# Side-chain edits in a minibinder against a thioredoxin family protein

The binder covered a patch of a thioredoxin family protein where a tryptophan-bearing loop runs into a helix, with charged residues around the edges. Structures and binding outcomes here were all computed predictions; none was measured in an assay.

Target sequence: MSYCEEFATRAPARAELEAAPGLLLLEFGAPWCGHCRAAQPPLRALLEGRDDVTHVKVEDGKGRPLGRAFGVKLWPTLVLLRDGEEQARVVRPRAIDDLQPLARALARESAASRESMQDTRDLDVG

Starting minibinder, 84 residues: QNYEQVMALNPAQALEELIATQERVMEKYGGEGPDIVRSVRKQVIQMLIDEGKIASPEAVKDLSTEEQGDMRKREILLLQKYLQ

Folding the sequences together gives this model.
Amino acid sequence: MSYCEEFATRAPARAELEAAPGLLLLEFGAPWCGHCRAAQPPLRALLEGRDDVTHVKVEDGKGRPLGRAFGVKLWPTLVLLRDGEEQARVVRPRAIDDLQPLARALARESAASRESMQDTRDLDVG
Amino acid sequence: QNYEQVMALNPAQALEELIATQERVMEKYGGEGPDIVRSVRKQVIQMLIDEGKIASPEAVKDLSTEEQGDMRKREILLLQKYLQ
């Protein structure tokens, strides 16, 4: 399951994020934050049944520069990266519908992957 | 605001009131607000451990909806002391 319960012990380095292959969902926030708590059920639903997304919870706040590097101003902020490049973000979701920008980016990545493989196929399909 | 009003909240109402109460603390205390909110949560977790309701902080994720509501009410009441 892609959904991660725990905040990372240590924030990933920016270089690690830039080099990470595939789909990475960064969640900036804090365990005590009420808005963050409210976002967890719809986030679990978004990631249910997926094994292709790495979900990392990053604590943000004083002395923690990664949130600033991503321009995070409100918690939670969810940022989807593909091969280190931001695809979409959502702030303070309350329901699955609020996660549509992420859901669309995830669907585009899947469709793009299938389309690329189909483009290499022979036109003569038996 | 007061004990009776907070204790009457259902779990969903308690979450909304917790969010609102945290925001008031953040507004009143500026840069110290996050430390206060974090400390209150730690205090409530320790109360739950001392009362035998959970074995460790990691067990908070295993609380039922009703137990989560109780935790939220405890947090609200402690945070309200900072707003007096």

Binder helix 2 lay along target W32, G34, H35 and A38 and reached R94. Helix 3 met target P31 and W32, helix 4 touched E5, and helix 5 faced R37. Each mutant was built on, and compared with, the best design so far, called the baseline. Edited positions always belong to the binder.

## R to K at position 41

Binder R41, changed here to K, rested against target P31 and W32, near the like charge of target R37. Incorporating K was predicted to reduce affinity sharply, and no reliable bound arrangement emerged. Lysine kept the charge, so arginine's flat guanidinium group probably mattered for packing against the tryptophan.

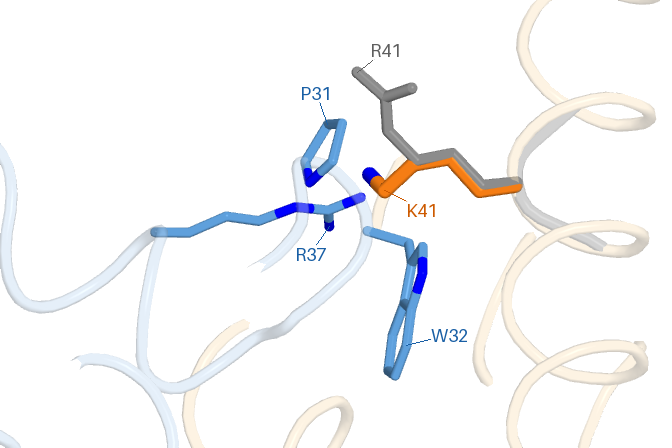
R to K at position 41, overlaid on the baseline pose, with the old side chain gray, the new one orange, and target P31, W32 and R37 blue. Dashes in these pictures mark polar contacts in a single prediction; a bond that most other predictions lack is treated as absent in the text.

## E to D at position 16 and V to I at position 37

Binder E16, salt-bridged to target R94, became D, while binder V37, touching target W32, became I. Predicted binding came out stronger, and this mutant became the baseline. Both contacts persisted, although binder M26 lost touch with W32. The larger isoleucine may have fitted the ring better, or the shorter acid may have steadied the bridge; neither edit was tested alone.

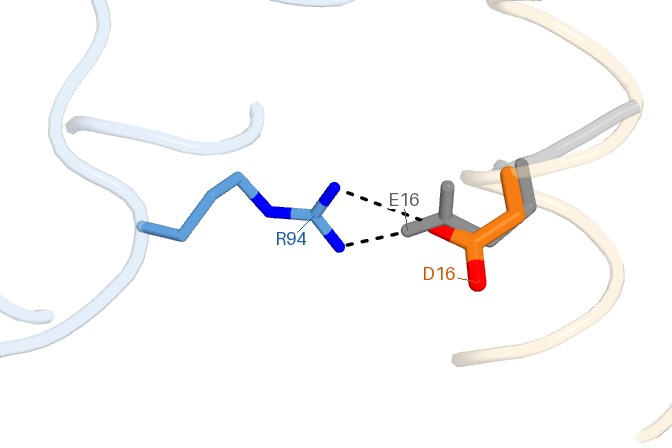
E to D at position 16, with target R94.

## E to T at position 23 and R to I at position 38

T replaced binder E23, hydrogen-bonded to target H35, and I replaced binder R38, which lay against target W32. The modelled mutant was far less able to bind and had no dependable placement. Both short, branched replacements may have failed to reach their partners.

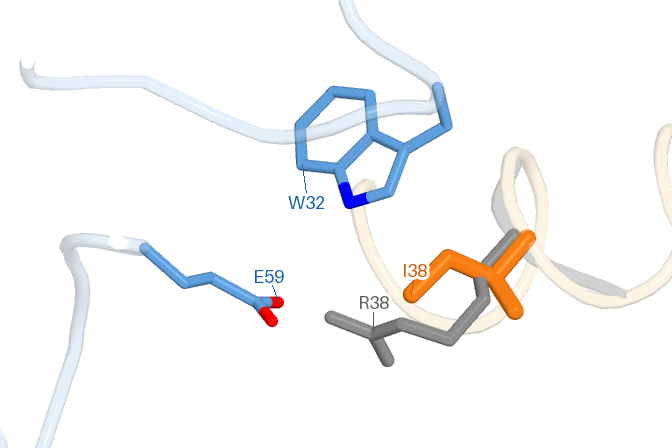
R to I at position 38, overlaid on the baseline pose, with target W32 and E59.

## I to T at position 19

Binder I19, which covered target G34 and H35, became T. The binder appeared to bind far less tightly in the prediction, which left its position uncertain. Glycine leaves the backbone open to close packing, and the smaller, polar threonine probably covered it poorly.

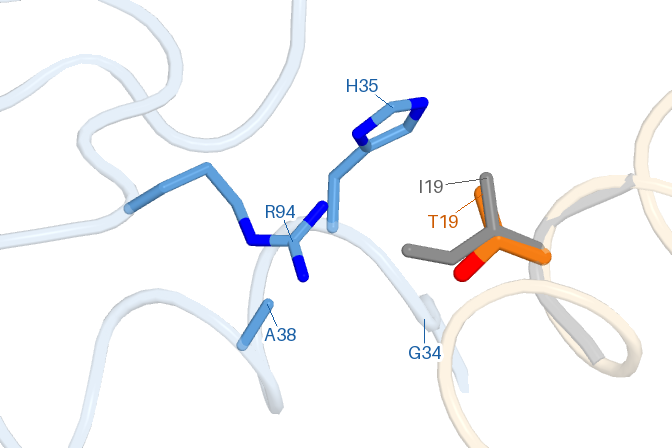
I to T at position 19, overlaid on the baseline pose, with target G34, H35, A38 and R94.

## P to F at position 34

Binder P34 in helix 3 sat against target W32 and was changed to F. According to the prediction, this made the binder much worse at holding the target. F34 still touched W32 and also reached target W75, so the contacts did not explain the loss. Proline's compact, rigid ring may have helped shape the helix.

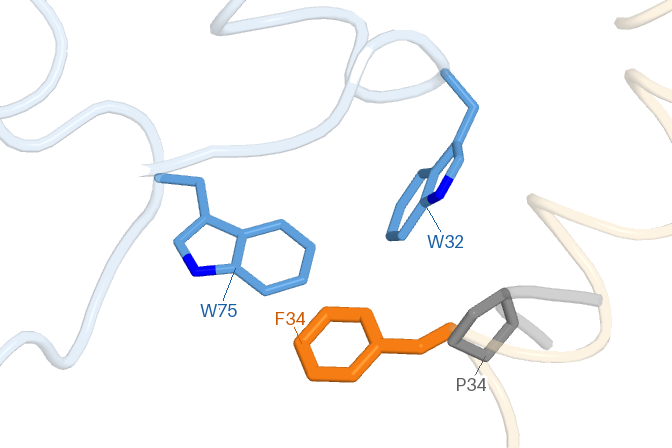
P to F at position 34, with target W32 and W75.

## E to S at position 75

Binder E75 in helix 5, which formed a salt bridge with target R37, became S. On this prediction, binding was far weaker, with no well-defined complex. Short, neutral serine presumably left the arginine without a countercharge.

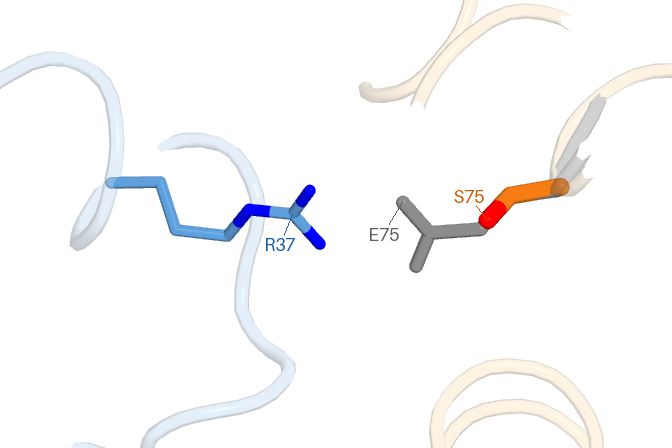
E to S at position 75, overlaid on the baseline pose, with target R37.

## E to N at position 75

Binder E75, the partner of target R37, next became N. Incorporating N greatly reduced the computed affinity, and the docking was unreliable. Asparagine can form hydrogen bonds, but polarity alone apparently could not replace a long, charged side chain.

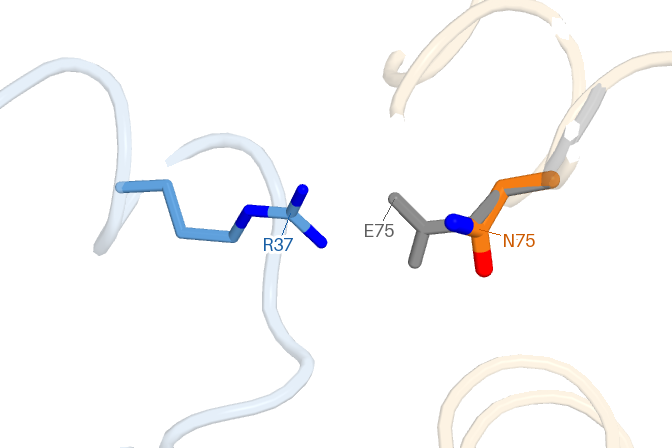
E to N at position 75, overlaid on the baseline pose, with target R37.

## E to R at position 75

Changing binder E75 to R reversed the charge facing target R37. Modelled binding came out far weaker than for the baseline, without a trustworthy arrangement of the two chains. Repulsion had probably replaced attraction.

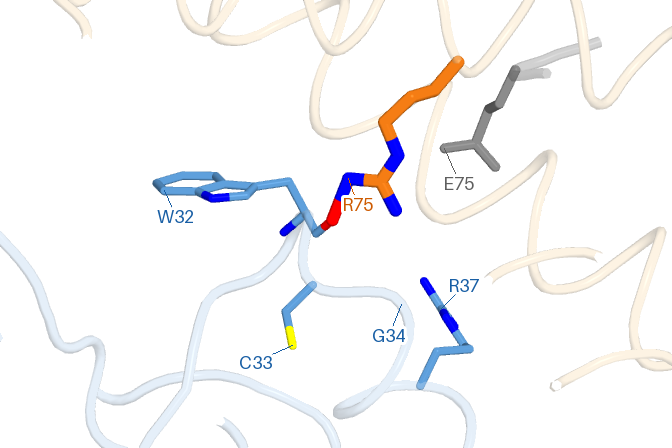
E to R at position 75, with target W32, C33, G34 and R37.

## E to D at position 23

Binder E23, hydrogen-bonded to target H35, was shortened to D. The edit was expected to leave the binder less able to bind. D23 kept the bond, so the contacts gave no clear cause; the shorter reach may have made its geometry less favorable.

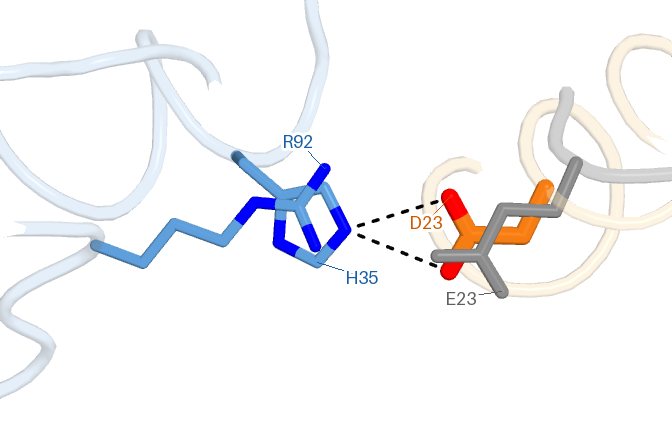
E to D at position 23, with target H35 and R92.

## Q to L at position 22

Binder Q22, which hydrogen-bonded to the backbone of target W32 and G34, became L. The modelled binder appeared to bind much less tightly and could not be placed with confidence. Leucine has no polar side-chain atoms and likely left those backbone groups unpaired.

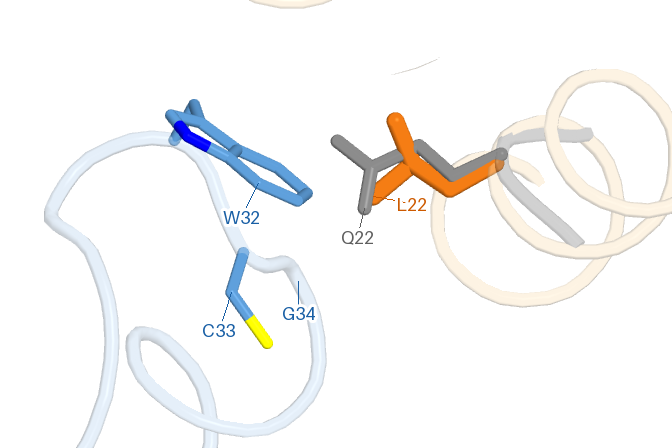
Q to L at position 22, overlaid on the baseline pose, with target W32, C33 and G34.

## I to R at position 37 and R to L at position 41

Binder I37 became R and binder R41 became L; both had touched target W32, and R41 also target P31. According to the prediction, the pair made the binder far worse at holding the target. No reliable interface emerged. Adding a charge at one packing site and removing guanidinium from another may each have disturbed the pocket for W32.

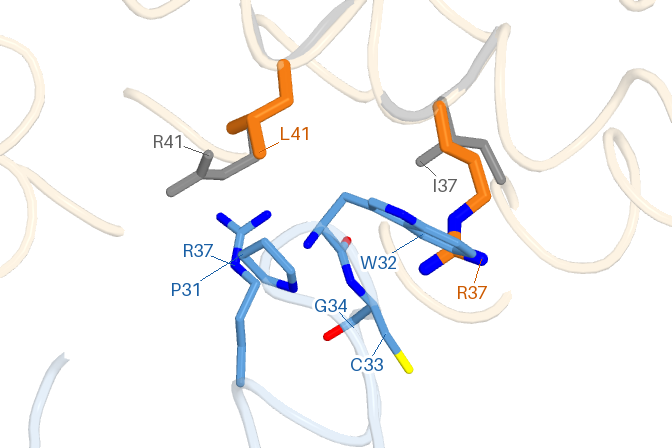
I to R at position 37 and R to L at position 41, overlaid on the baseline pose, with target P31, W32 and R37.

## Q to S at position 22 and R to F at position 38

S replaced binder Q22, bonded to the target backbone, and F replaced binder R38, beside target W32. On this prediction, the edits weakened binding greatly and left the complex ill-defined. Serine was perhaps too short for glutamine's bonds, but its effect could not be separated from phenylalanine's.

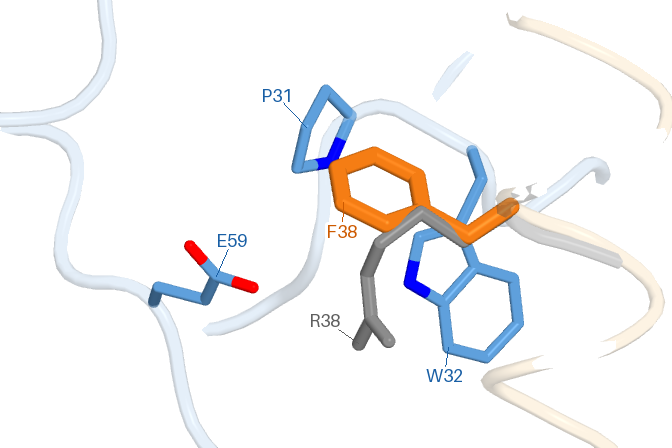
R to F at position 38, overlaid on the baseline pose, with target P31, W32 and E59.

## L to Q at position 18

Binder L18, which only grazed target R37, became Q. Incorporating Q cut the predicted affinity steeply, and the binder's placement became uncertain. So slight a contact did not explain this; leucine may instead have supported the binder's own hydrophobic packing.

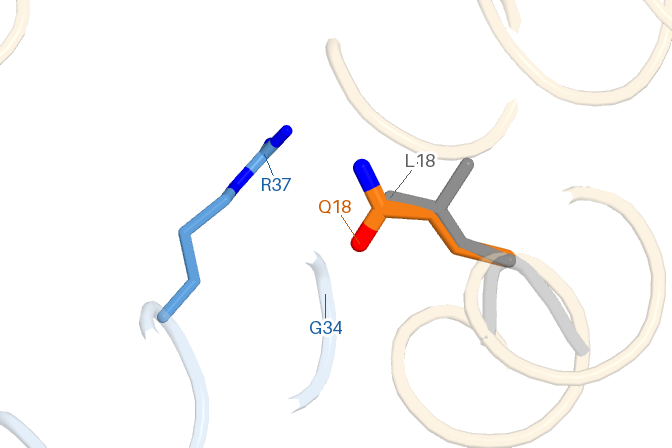
L to Q at position 18, overlaid on the baseline pose, with target G34 and R37.

## L to W at position 15 and E to D at position 75

Binder L15, resting on target A38, became W, and binder E75, paired with target R37, became D. Computed binding came out far weaker than for the baseline, with no dependable docking. Tryptophan may have crowded the target helix, aspartate may have fallen short of the arginine, or both.

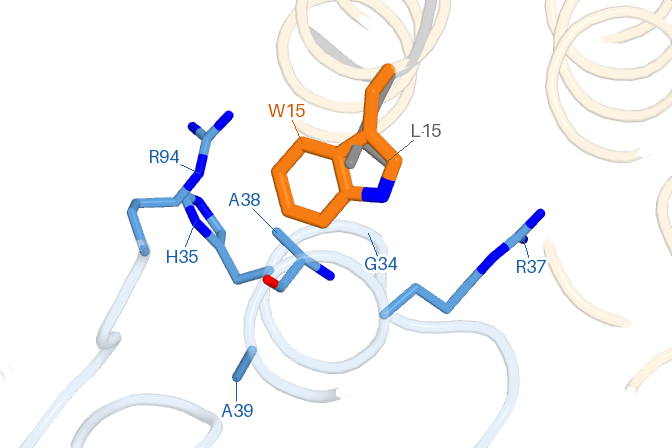
L to W at position 15, overlaid on the baseline pose, with target H35, R37, A38 and R94.

## D to S at position 16 and I to Y at position 37

Binder D16, bridged to target R94, became S, and binder I37, against target W32, became Y. The mutant was predicted to be much less able to bind, and its contacts could not be trusted. The lost charge and the added bulk beside W32 were both plausible causes.

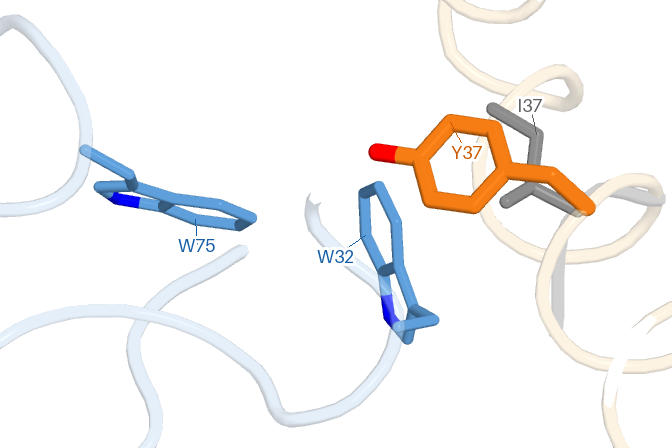
I to Y at position 37, overlaid on the baseline pose, with target W32 and W75.

## K to H at position 61

Binder K61 in helix 4, which leaned on target E5, became H. The binder appeared to bind more tightly in the prediction, and this mutant became the baseline. H61 kept that packing and added hydrogen bonds to target E5 and E6. Its ring probably presented polar groups more steadily than the flexible lysine had.

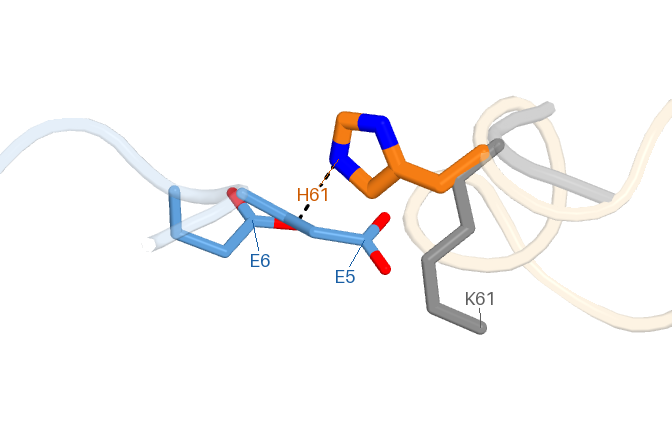
K to H at position 61, with target E5 and E6.

## R to V at position 41 and E to Q at position 75

V replaced binder R41, against target P31 and W32, and Q replaced binder E75, bridged to target R37. According to the prediction, the binder became far worse at holding the target. V41 touched only W32, Q75 made no lasting contact, and binder R38 came near the like charge of target R64. Lost packing and the lost salt bridge likely outweighed any relief from removing a positive charge near target R37.

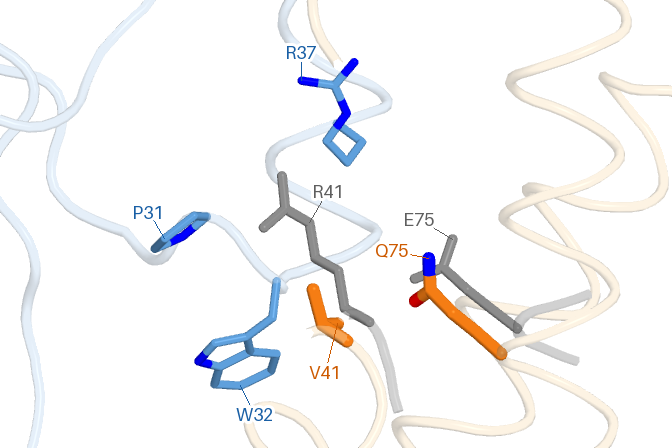
R to V at position 41 and E to Q at position 75, with target P31, W32 and R37.

## L to Q at position 18, with H61 present

Binder L18, in marginal contact with target R37, was again changed to Q, now on the baseline carrying H61. On this prediction too, binding was far weaker and the complex unresolved. The repeat was consistent with a structural role for leucine, which H61 could not offset.

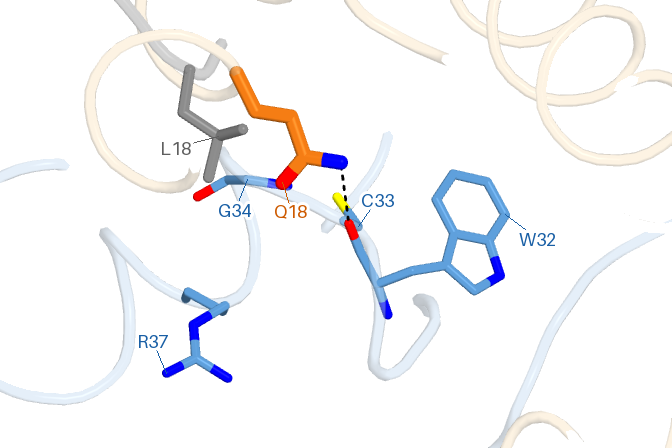
L to Q at position 18, with target W32, C33, G34 and R37.

## H to D at position 61

Binder H61, hydrogen-bonded to target E5 and E6, became D. Incorporating D was predicted to reduce affinity greatly. D61 still touched E5, but lost the hydrogen bonds and set a negative charge beside both glutamates, which probably repelled it.

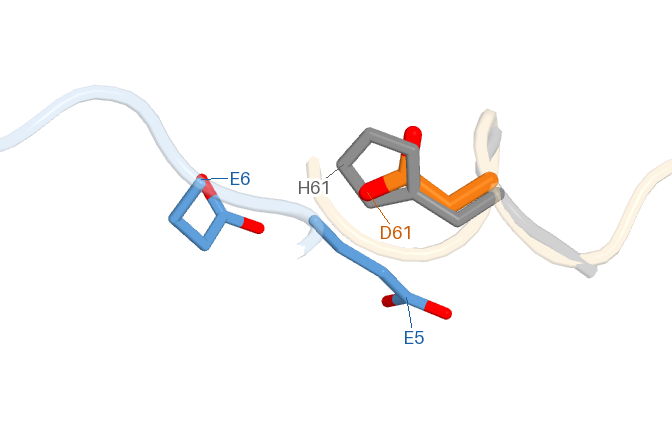
H to D at position 61, with target E5 and E6.

## The edits carried forward

The best design carried E to D at position 16, V to I at position 37 and K to H at position 61. It was predicted to bind far better than the start, with a confidently modelled interface.

Final sequence: QNYEQVMALNPAQALDELIATQERVMEKYGGEGPDIIRSVRKQVIQMLIDEGKIASPEAVHDLSTEEQGDMRKREILLLQKYLQ

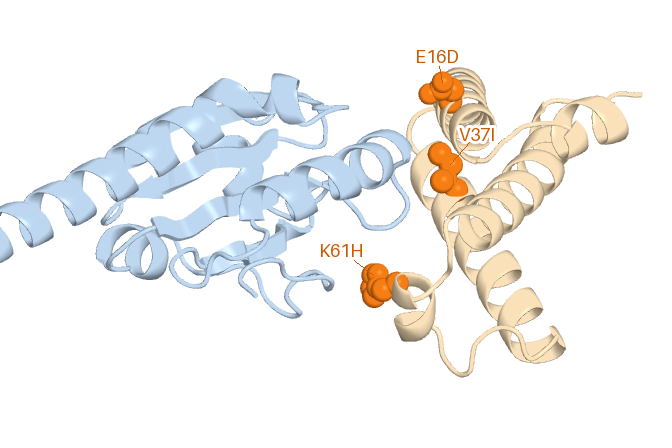
The final complex, with the target pale blue, the binder pale orange, and the edited binder side chains D16, I37 and H61 as orange spheres.

At the center of the site, the predictions favored enclosing target W32 with binder P34, I37, R38 and R41: a compact ring, a branched hydrophobe and two long arginines. Even lysine failed to stand in at position 41. Mutants with aromatics at 34, 37 or 38 all fared much worse, although only position 34 was tested alone.

Along binder helix 2, they favored Q22 for bonding to the target backbone, E23 over the shorter aspartate for target H35, and hydrophobic L18 and I19 over polar replacements. Support for L15 on target A38, for D16 opposite target R94 and for binder I37 came only from paired edits.

At the edges, the predictions favored binder E75 as a long acid facing target R37, and H61 as a hydrogen-bonding partner for target E5 and E6. They argued against neutral residues at position 75, like charges at either site, and treating a residue as free to change merely because it hardly meets the target.